# Side-chain swaps in a nanobody against a Nocardioides 4'-phosphopantetheinyl transferase domain-containing protein

The target was a 4'-phosphopantetheinyl transferase domain-containing protein from Nocardioides.

Target sequence: MSAPAALVRVDALWRPGLDRAELRAAAEDLAGPLTRLCPRCAGTDHGRPRTADGALSLAYAAGLVVLARAEGTGLRLGVDVEPDPGVGPTPAGLADRAAWTRAEAVLKATGEGLRRDPTSVRADEAWTTALPLPPGWAGTLAVLPARPVEVRWRAHR

Starting nanobody, numbered sequentially along the chain: QLQLVESGGGLVQPGGSLRLSCEASGFISSIFRMGWYRQAPGKQRELVAFIKRSGNTDYADSVKGRFTISRDNAKNTVYLQMNSLRPEDTAIYYCAAYALVDGKIKLYWGKGTPVTVSS

Predicted starting complex, target first:
Amino acid sequence: MSAPAALVRVDALWRPGLDRAELRAAAEDLAGPLTRLCPRCAGTDHGRPRTADGALSLAYAAGLVVLARAEGTGLRLGVDVEPDPGVGPTPAGLADRAAWTRAEAVLKATGEGLRRDPTSVRADEAWTTALPLPPGWAGTLAVLPARPVEVRWRAHR
Amino acid sequence: QLQLVESGGGLVQPGGSLRLSCEASGFISSIFRMGWYRQAPGKQRELVAFIKRSGNTDYADSVKGRFTISRDNAKNTVYLQMNSLRPEDTAIYYCAAYALVDGKIKLYWGKGTPVTVSS
Repeated sequence: MSAPAALVRVDALWRPGLDRAELRAAAEDLAGPLTRLCPRCAGTDHGRPRTADGALSLAYAAGLVVLARAEGTGLRLGVDVEPDPGVGPTPAGLADRAAWTRAEAVLKATGEGLRRDPTSVRADEAWTTALPLPPGWAGTLAVLPARPVEVRWRAHR
Repeated sequence: QLQLVESGGGLVQPGGSLRLSCEASGFISSIFRMGWYRQAPGKQRELVAFIKRSGNTDYADSVKGRFTISRDNAKNTVYLQMNSLRPEDTAIYYCAAYALVDGKIKLYWGKGTPVTVSS
């Protein structure tokens, strides 16, 4: 046993009443200043937003910020979350939110995001896992390359 | 049964402004993203802007700073404010929505509203 699985830390910060900028500030209090870091060259003028140590992705909704971080190099991360849409909770409605957050998280991880049609996203493009959010919420973590990682989840109330 | 109806297109001089509207009806609670695409003659349909259920927005590079997408929560209506219009913005503008039906992401289209930018 000489090659441990990569670790991805996922933190959920629940701060009702805060706007997106305030939620980002809360995430920065937890993770330190968010900077762009190329995983291959450690440059700060290109690549995705990240801490100085590794890959990161953020998702915001309705008083929640979710922050995914990995130490080391070579991983690309995407997270997405969706709150209850305001209709009563149903199994189909939860499945719909899960499918949507999966597609969005993959597009964030690949860096294709806004330019690619979400209907074209294939299940095998990234490793994905559902986030353990409370009832009425859905969320997905996506990781590239497409292989399982160890996920450490923390919720901060 | 999801229906999208656009309005607000027309003829405008370069540098002018137009506001497009798209009203959604039907199973609107299934919509996760609404937005605008456009298609100029002889070209492929391209994304212009979208707004997600969460309120997050984004734009094609060619329209950033000139176009603004917004939503009227009370009317199930999405707007595209188009400022500083250029002849290359001439196209048919289509409202589009991504909705979840039976766990699958589906794309719905309006009929389109033409926009002509010409002196």

Every structure described here, and every gain, loss or lack of change in binding, was estimated by computation and not measured.

## CDR1 positions 32 and 33

Arg33Ile, in the binder's CDR1, was predicted to disfavor binding to the target. The swap exchanged a long, positively charged side chain for a shorter, branched hydrocarbon. Neither the starting design nor the variant could be placed reliably on the target, so no contact explained the difference. The starting design remained the parent sequence.

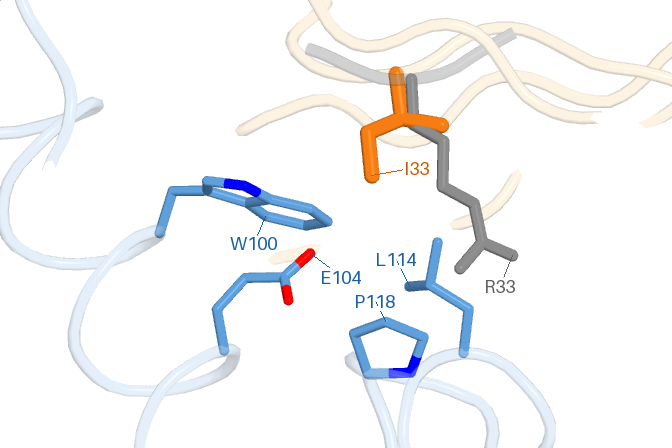
Arg33Ile near target Trp100, Glu104, Leu114 and Pro118, with the old side chain in gray, the new one in orange and the target's residues in blue. These views use one predicted model apiece and draw its polar contacts as dashes; the text follows the consensus of the predictions, so the two can differ.

For the neighboring swap, Phe32Tyr, predicted binding improved. The complex now had a credible geometry, in which binder Tyr32 lay against target Glu82, on a strand, and the helical residues Asp96, Arg97 and Trp100. Tyrosine retained the aromatic ring and added a hydroxyl, which plausibly suited a site where charged groups surrounded a tryptophan. This variant became the parent sequence.

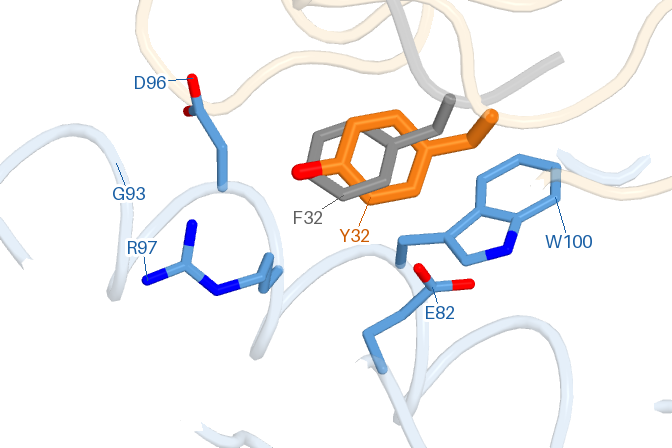
Phe32Tyr with target Glu82, Asp96, Arg97 and Trp100.

## The loops facing target Asp117 and Glu82

By the model's reckoning, the Phe27Ile/Leu107Arg variant was a stronger binder than the parent sequence. Position 27, in CDR1, made no lasting contact with either side chain. In CDR3, Leu107 had also lacked a steady partner, whereas Arg107 formed a salt bridge with target Asp117. Elsewhere, binder Lys52 gained a salt bridge to target Glu82, and binder Ser54 gained contact with target Ala61 and a backbone hydrogen bond to Glu82. The new charge pair at position 107 was a likely contributor, but the swaps were not tested apart, and both were carried forward.

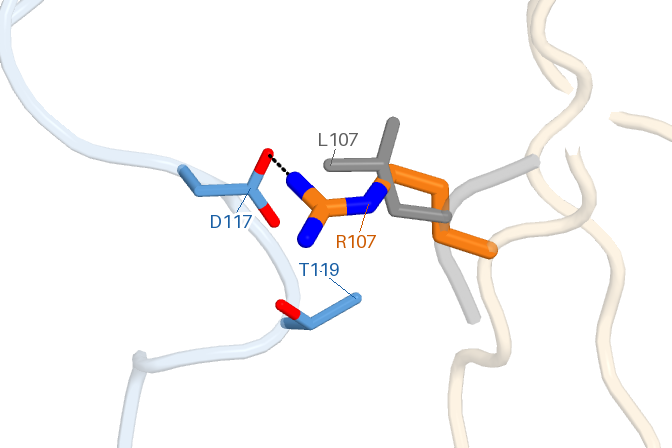
Leu107Arg with target Asp117 and Thr119.

Once Ser54Thr was in the binder's CDR2, computed affinity was much lower. Where serine had rested on target Ala61 and made a backbone hydrogen bond to Glu82, threonine only grazed these residues and their neighbors. The salt bridge to target Glu82 passed from binder Lys52 to Arg53, and binder Leu100 lost contact with target Arg97. The added methyl group may have hindered the loop's close approach. Ser54 was retained.

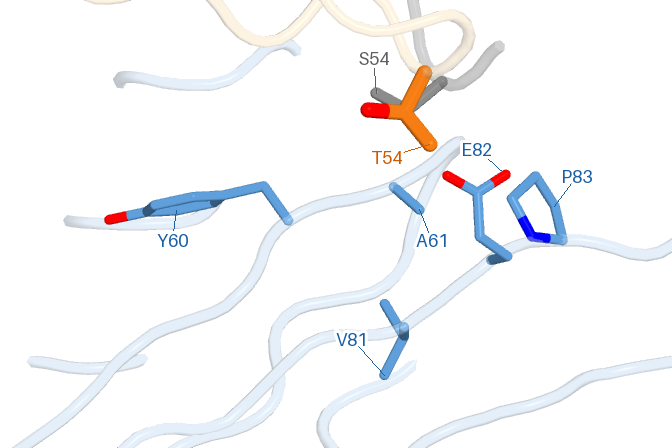
Ser54Thr with target Tyr60, Ala61, Val81, Glu82 and Pro83.

## CDR3 and the surface around target Trp100

Leu100Val, within the binder's CDR3, favored binding in the prediction. Leucine had touched target Arg97 and Ala99, while the shorter valine settled against target Asp96 and Trp100. The gain came even though binder Lys52 lost its salt bridge to target Glu82 and binder Ser54 lost its contacts with target Ala61 and Glu82. A compact nonpolar group beside the tryptophan apparently outweighed those CDR2 interactions. Val100 entered the parent sequence.

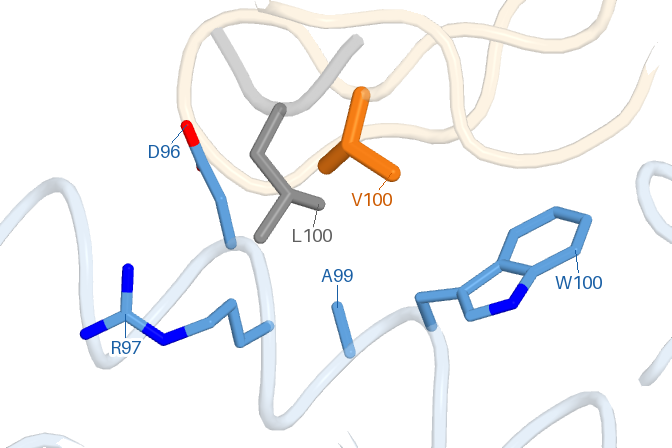
Leu100Val with target Asp96, Arg97, Ala99 and Trp100.

With Val100Tyr at the same position, modelled binding worsened sharply. The tyrosine met target Asp96 and Ala99 but not Trp100, and the nanobody shifted on the target. Binder Arg33 replaced Lys52 as the salt-bridge partner of target Glu104, and the backbone hydrogen bond from binder Gly103 to target Asp96 disappeared. The ring was probably too large for the space that valine had occupied, and the swap was dropped.

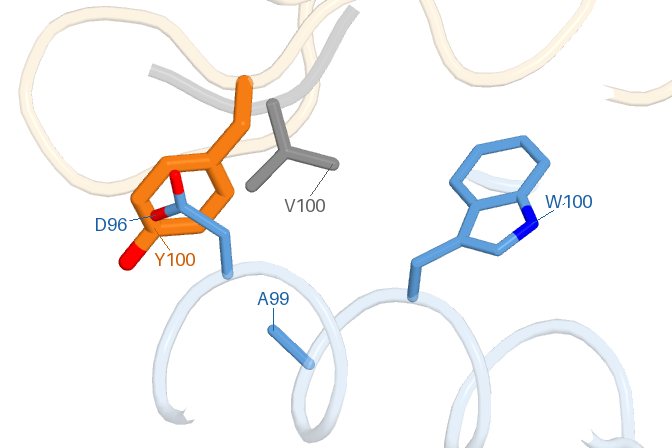
Val100Tyr with target Asp96, Ala99 and Trp100.

The Arg107Tyr variant was predicted to be a far weaker binder than the parent sequence. Binder Arg107 had both lain against target Asp117 and formed a salt bridge with it. With tyrosine there, no dependable arrangement of the complex emerged. A neutral ring could not reproduce the charge pair, which supported the inference that arginine had contributed to the earlier double swap. Arg107 stayed.

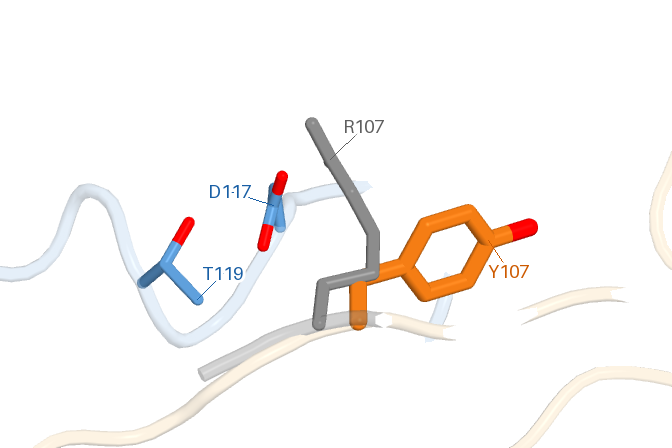
Arg107Tyr with target Asp117 and Thr119.

After Val100Lys was introduced, expected affinity fell steeply. Binder Val100 had fitted against target Asp96 and Trp100, but the placement of the lysine variant was uncertain. Although the nearby aspartate might have seemed a good partner for a positive charge, lysine, like leucine and tyrosine, fared worse than valine. The series suggested a preference for a small nonpolar side chain, and valine was kept.

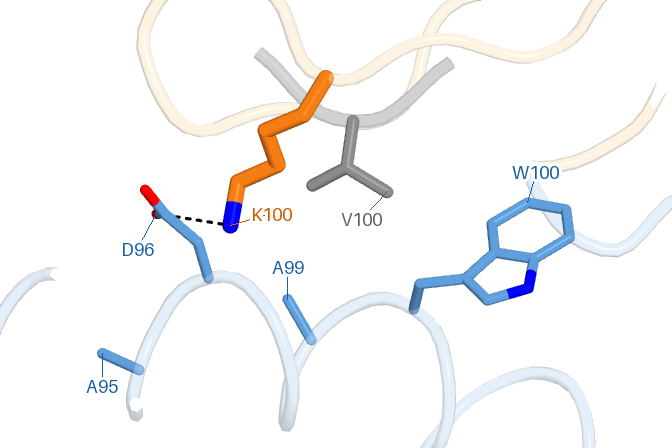
Val100Lys with target Ala95, Asp96, Ala99 and Trp100.

Tyr98Lys, also in CDR3, strongly disfavored binding in the model. Binder Tyr98 had spanned target Trp100, Asp117, Pro118 and Thr119 and made a hydrogen bond to Asp117, engaging both a helix and a loop. The variant had no well-defined position on the target. Lysine could in principle have paired with the aspartate, but it presumably lacked the broad, flat surface this site required. The parent sequence was unchanged.

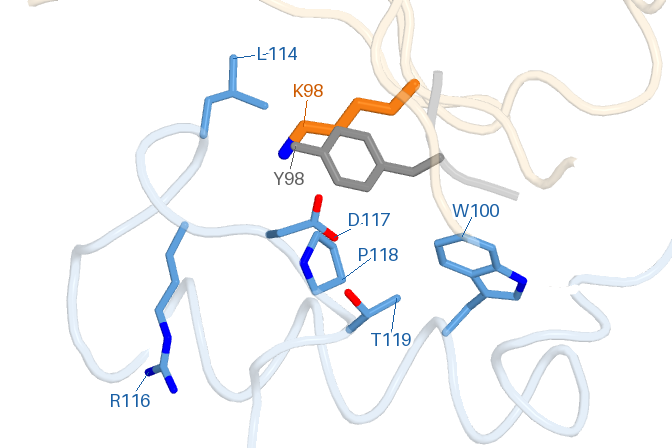
Tyr98Lys with target Trp100, Asp117, Pro118 and Thr119.

In the case of Tyr98Met, predicted binding also worsened greatly. Methionine offered a flexible hydrophobic chain in place of the ring that had covered target Trp100 and Pro118, and it could not donate a hydrogen bond to Asp117. Again the complex could not be modelled with confidence. Hydrophobicity alone thus seemed insufficient, although neither swap separated the value of the ring from that of its hydroxyl. Binder Tyr98 was retained.

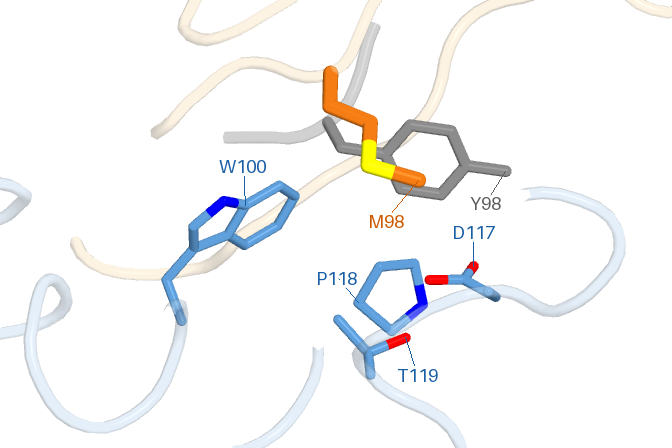
Tyr98Met with target Trp100, Asp117, Pro118 and Thr119.

As computed, the Ile105Glu variant bound far more weakly than the parent sequence. Ile105, in the binder's CDR3, had rested against target Trp100 and Thr119, and the variant yielded no trustworthy complex. Burying a carboxylate there would probably have cost its hydration without supplying a positive partner. The swap was not carried forward.

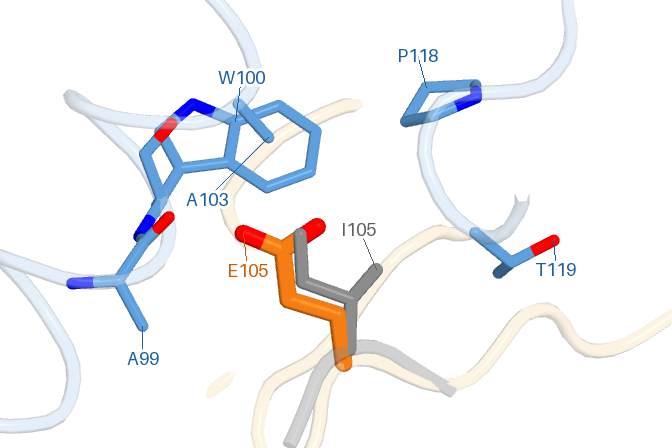
Ile105Glu, laid onto the parent sequence's pose, with target Ala99, Trp100, Ala103, Pro118 and Thr119.

## CDR1 and its neighbors at the interface

With Tyr32Asp/Arg107His in the sequence, predicted affinity was much lower. Binder Tyr32 had contacted target Glu82, Arg97 and Trp100, and binder Arg107 had paired with target Asp117, but the variant could not be positioned reliably. Aspartate removed a ring and would have brought negative charge near target Glu82, while histidine, shorter than arginine and mostly uncharged at neutral pH, was an unlikely salt-bridge partner. Either swap or both could have caused the loss, and neither was kept.

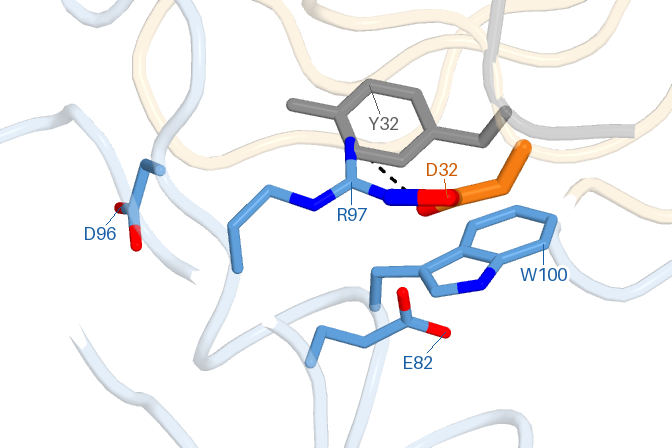
Tyr32Asp with target Glu82, Asp96, Arg97 and Trp100.

Arg33Tyr, within CDR1, was computed to favor binding. Arginine had lain against target Trp100 and Pro118, whereas tyrosine contacted Trp100 and Leu114. The binder's framework residue Leu47 moved its contact from target Leu114 to Arg115, binder Lys52 gained contact with Leu114, and binder Tyr59 formed a backbone hydrogen bond to Arg115.

The ring appeared to seat this target loop better against the nanobody. Since isoleucine had done worse than arginine, albeit in the starting background, the benefit more likely came from tyrosine's shape and reach than from removal of the charge alone. Tyr33 joined the parent sequence.

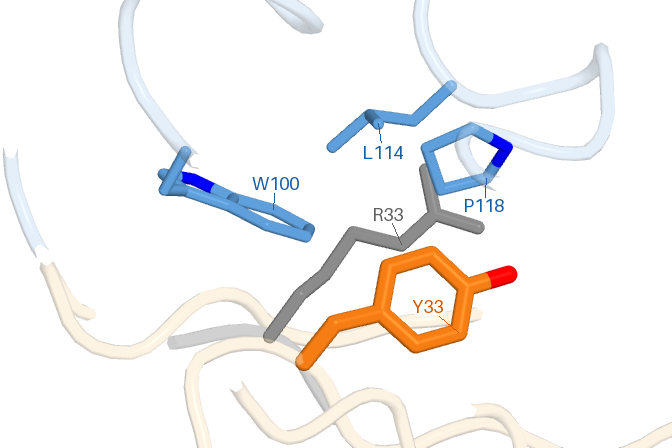
Arg33Tyr with target Trp100, Leu114 and Pro118.

For Tyr32His, the predicted consequence was poorer binding. The binder's histidine still touched target Arg97 and Trp100, and it made a hydrogen bond to Glu82 where tyrosine had packed against that residue. The new bond apparently did not compensate for a smaller ring. Together with the earlier phenylalanine result, this suggested that the site rewarded both a full-sized ring and a polar tip. Tyr32 remained.

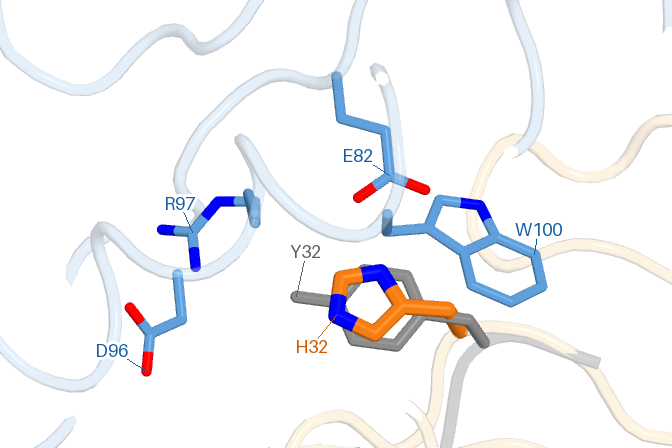
Tyr32His with target Glu82, Asp96, Arg97 and Trp100.

## CDR2 and target Leu114 and Arg115

The model judged the Phe50Leu variant a weaker binder than the parent sequence. Leucine preserved this CDR2 position's contact with target Leu114, but target Arg115 lost both its contact with binder Leu47 and its backbone hydrogen bond with binder Tyr59. The larger phenylalanine may therefore have helped to hold the target loop where neighboring residues could reach it. Phe50 was kept.

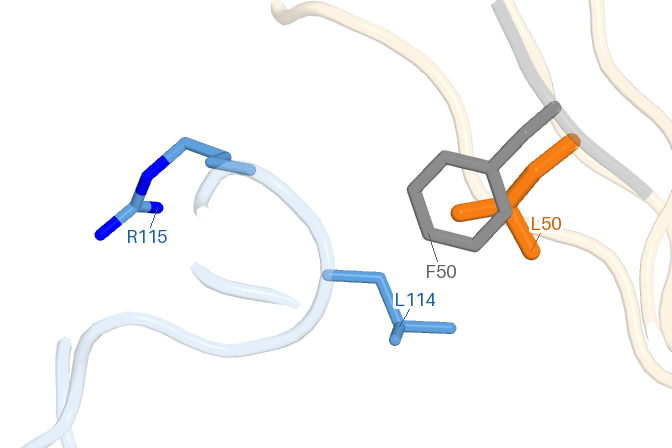
Phe50Leu with target Leu114 and Arg115.

Once Asp58Glu was in CDR2, expected affinity was essentially unchanged. Binder Asp58 had formed a salt bridge with target Arg115, whereas the longer glutamate only brushed it. That bridge perhaps contributed little, as is common for charge pairs open to solvent. With no clear gain, the parent sequence retained Asp58.

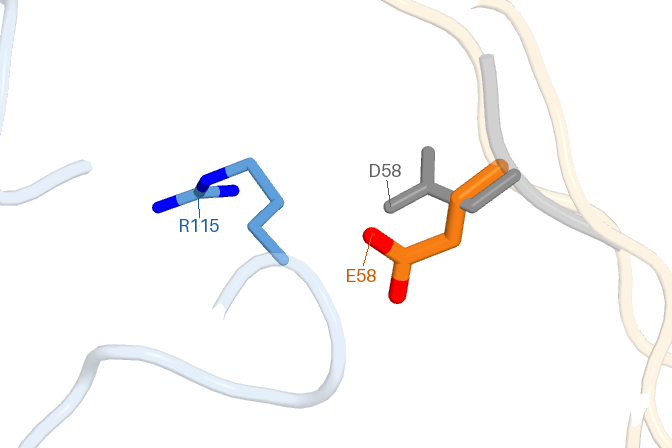
Asp58Glu with target Arg115.

## The interface as a whole

The best design of the series carried Phe27Ile/Phe32Tyr/Arg33Tyr/Leu100Val/Leu107Arg. It was predicted to bind far better than the starting nanobody, and its interface was modelled with confidence.

Final sequence: QLQLVESGGGLVQPGGSLRLSCEASGIISSIYYMGWYRQAPGKQRELVAFIKRSGNTDYADSVKGRFTISRDNAKNTVYLQMNSLRPEDTAIYYCAAYAVVDGKIKRYWGKGTPVTVSS

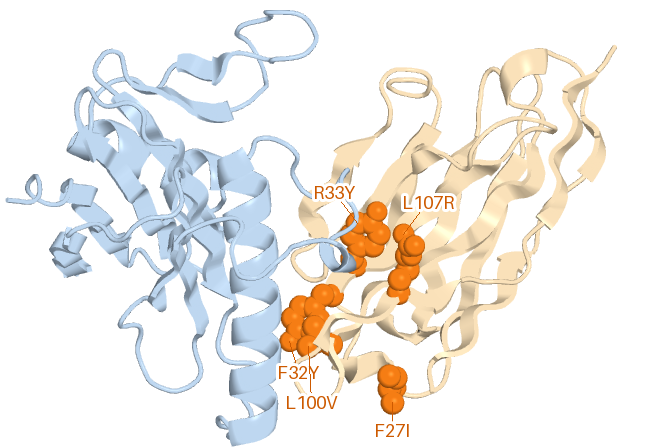
The whole final complex, with the target in pale blue, the binder in pale orange and the side chains that differ from the start as orange spheres.

The predictions favored a binder that surrounded target Trp100 with aromatic and compact nonpolar side chains: tyrosines at positions 32, 33 and 98, valine at 100 and isoleucine at 105. Beside this cluster, they favored Phe50 against target Leu114 and Arg107 paired with target Asp117, which also accepted a hydrogen bond from binder Tyr98.

Further salt bridges joined binder Lys52 to target Glu104, binder Asp61 to target Arg40 and binder Asp58 to target Arg115. Of these, only position 58 was varied, and it tolerated glutamate. Backbone hydrogen bonds linked binder Tyr59 and Gly103 to target Arg115 and Asp96, respectively.

The predictions argued against charged side chains at binder positions 98, 100 and 105, bulk at 100, smaller or non-aromatic replacements for the rings at 32, 50 and 98, and loss of the positive charge at 107. They also preferred serine to threonine at 54 in the background tested. Overall, they favored close, well-sized packing around the target's tryptophan, with complementary charges placed around that core.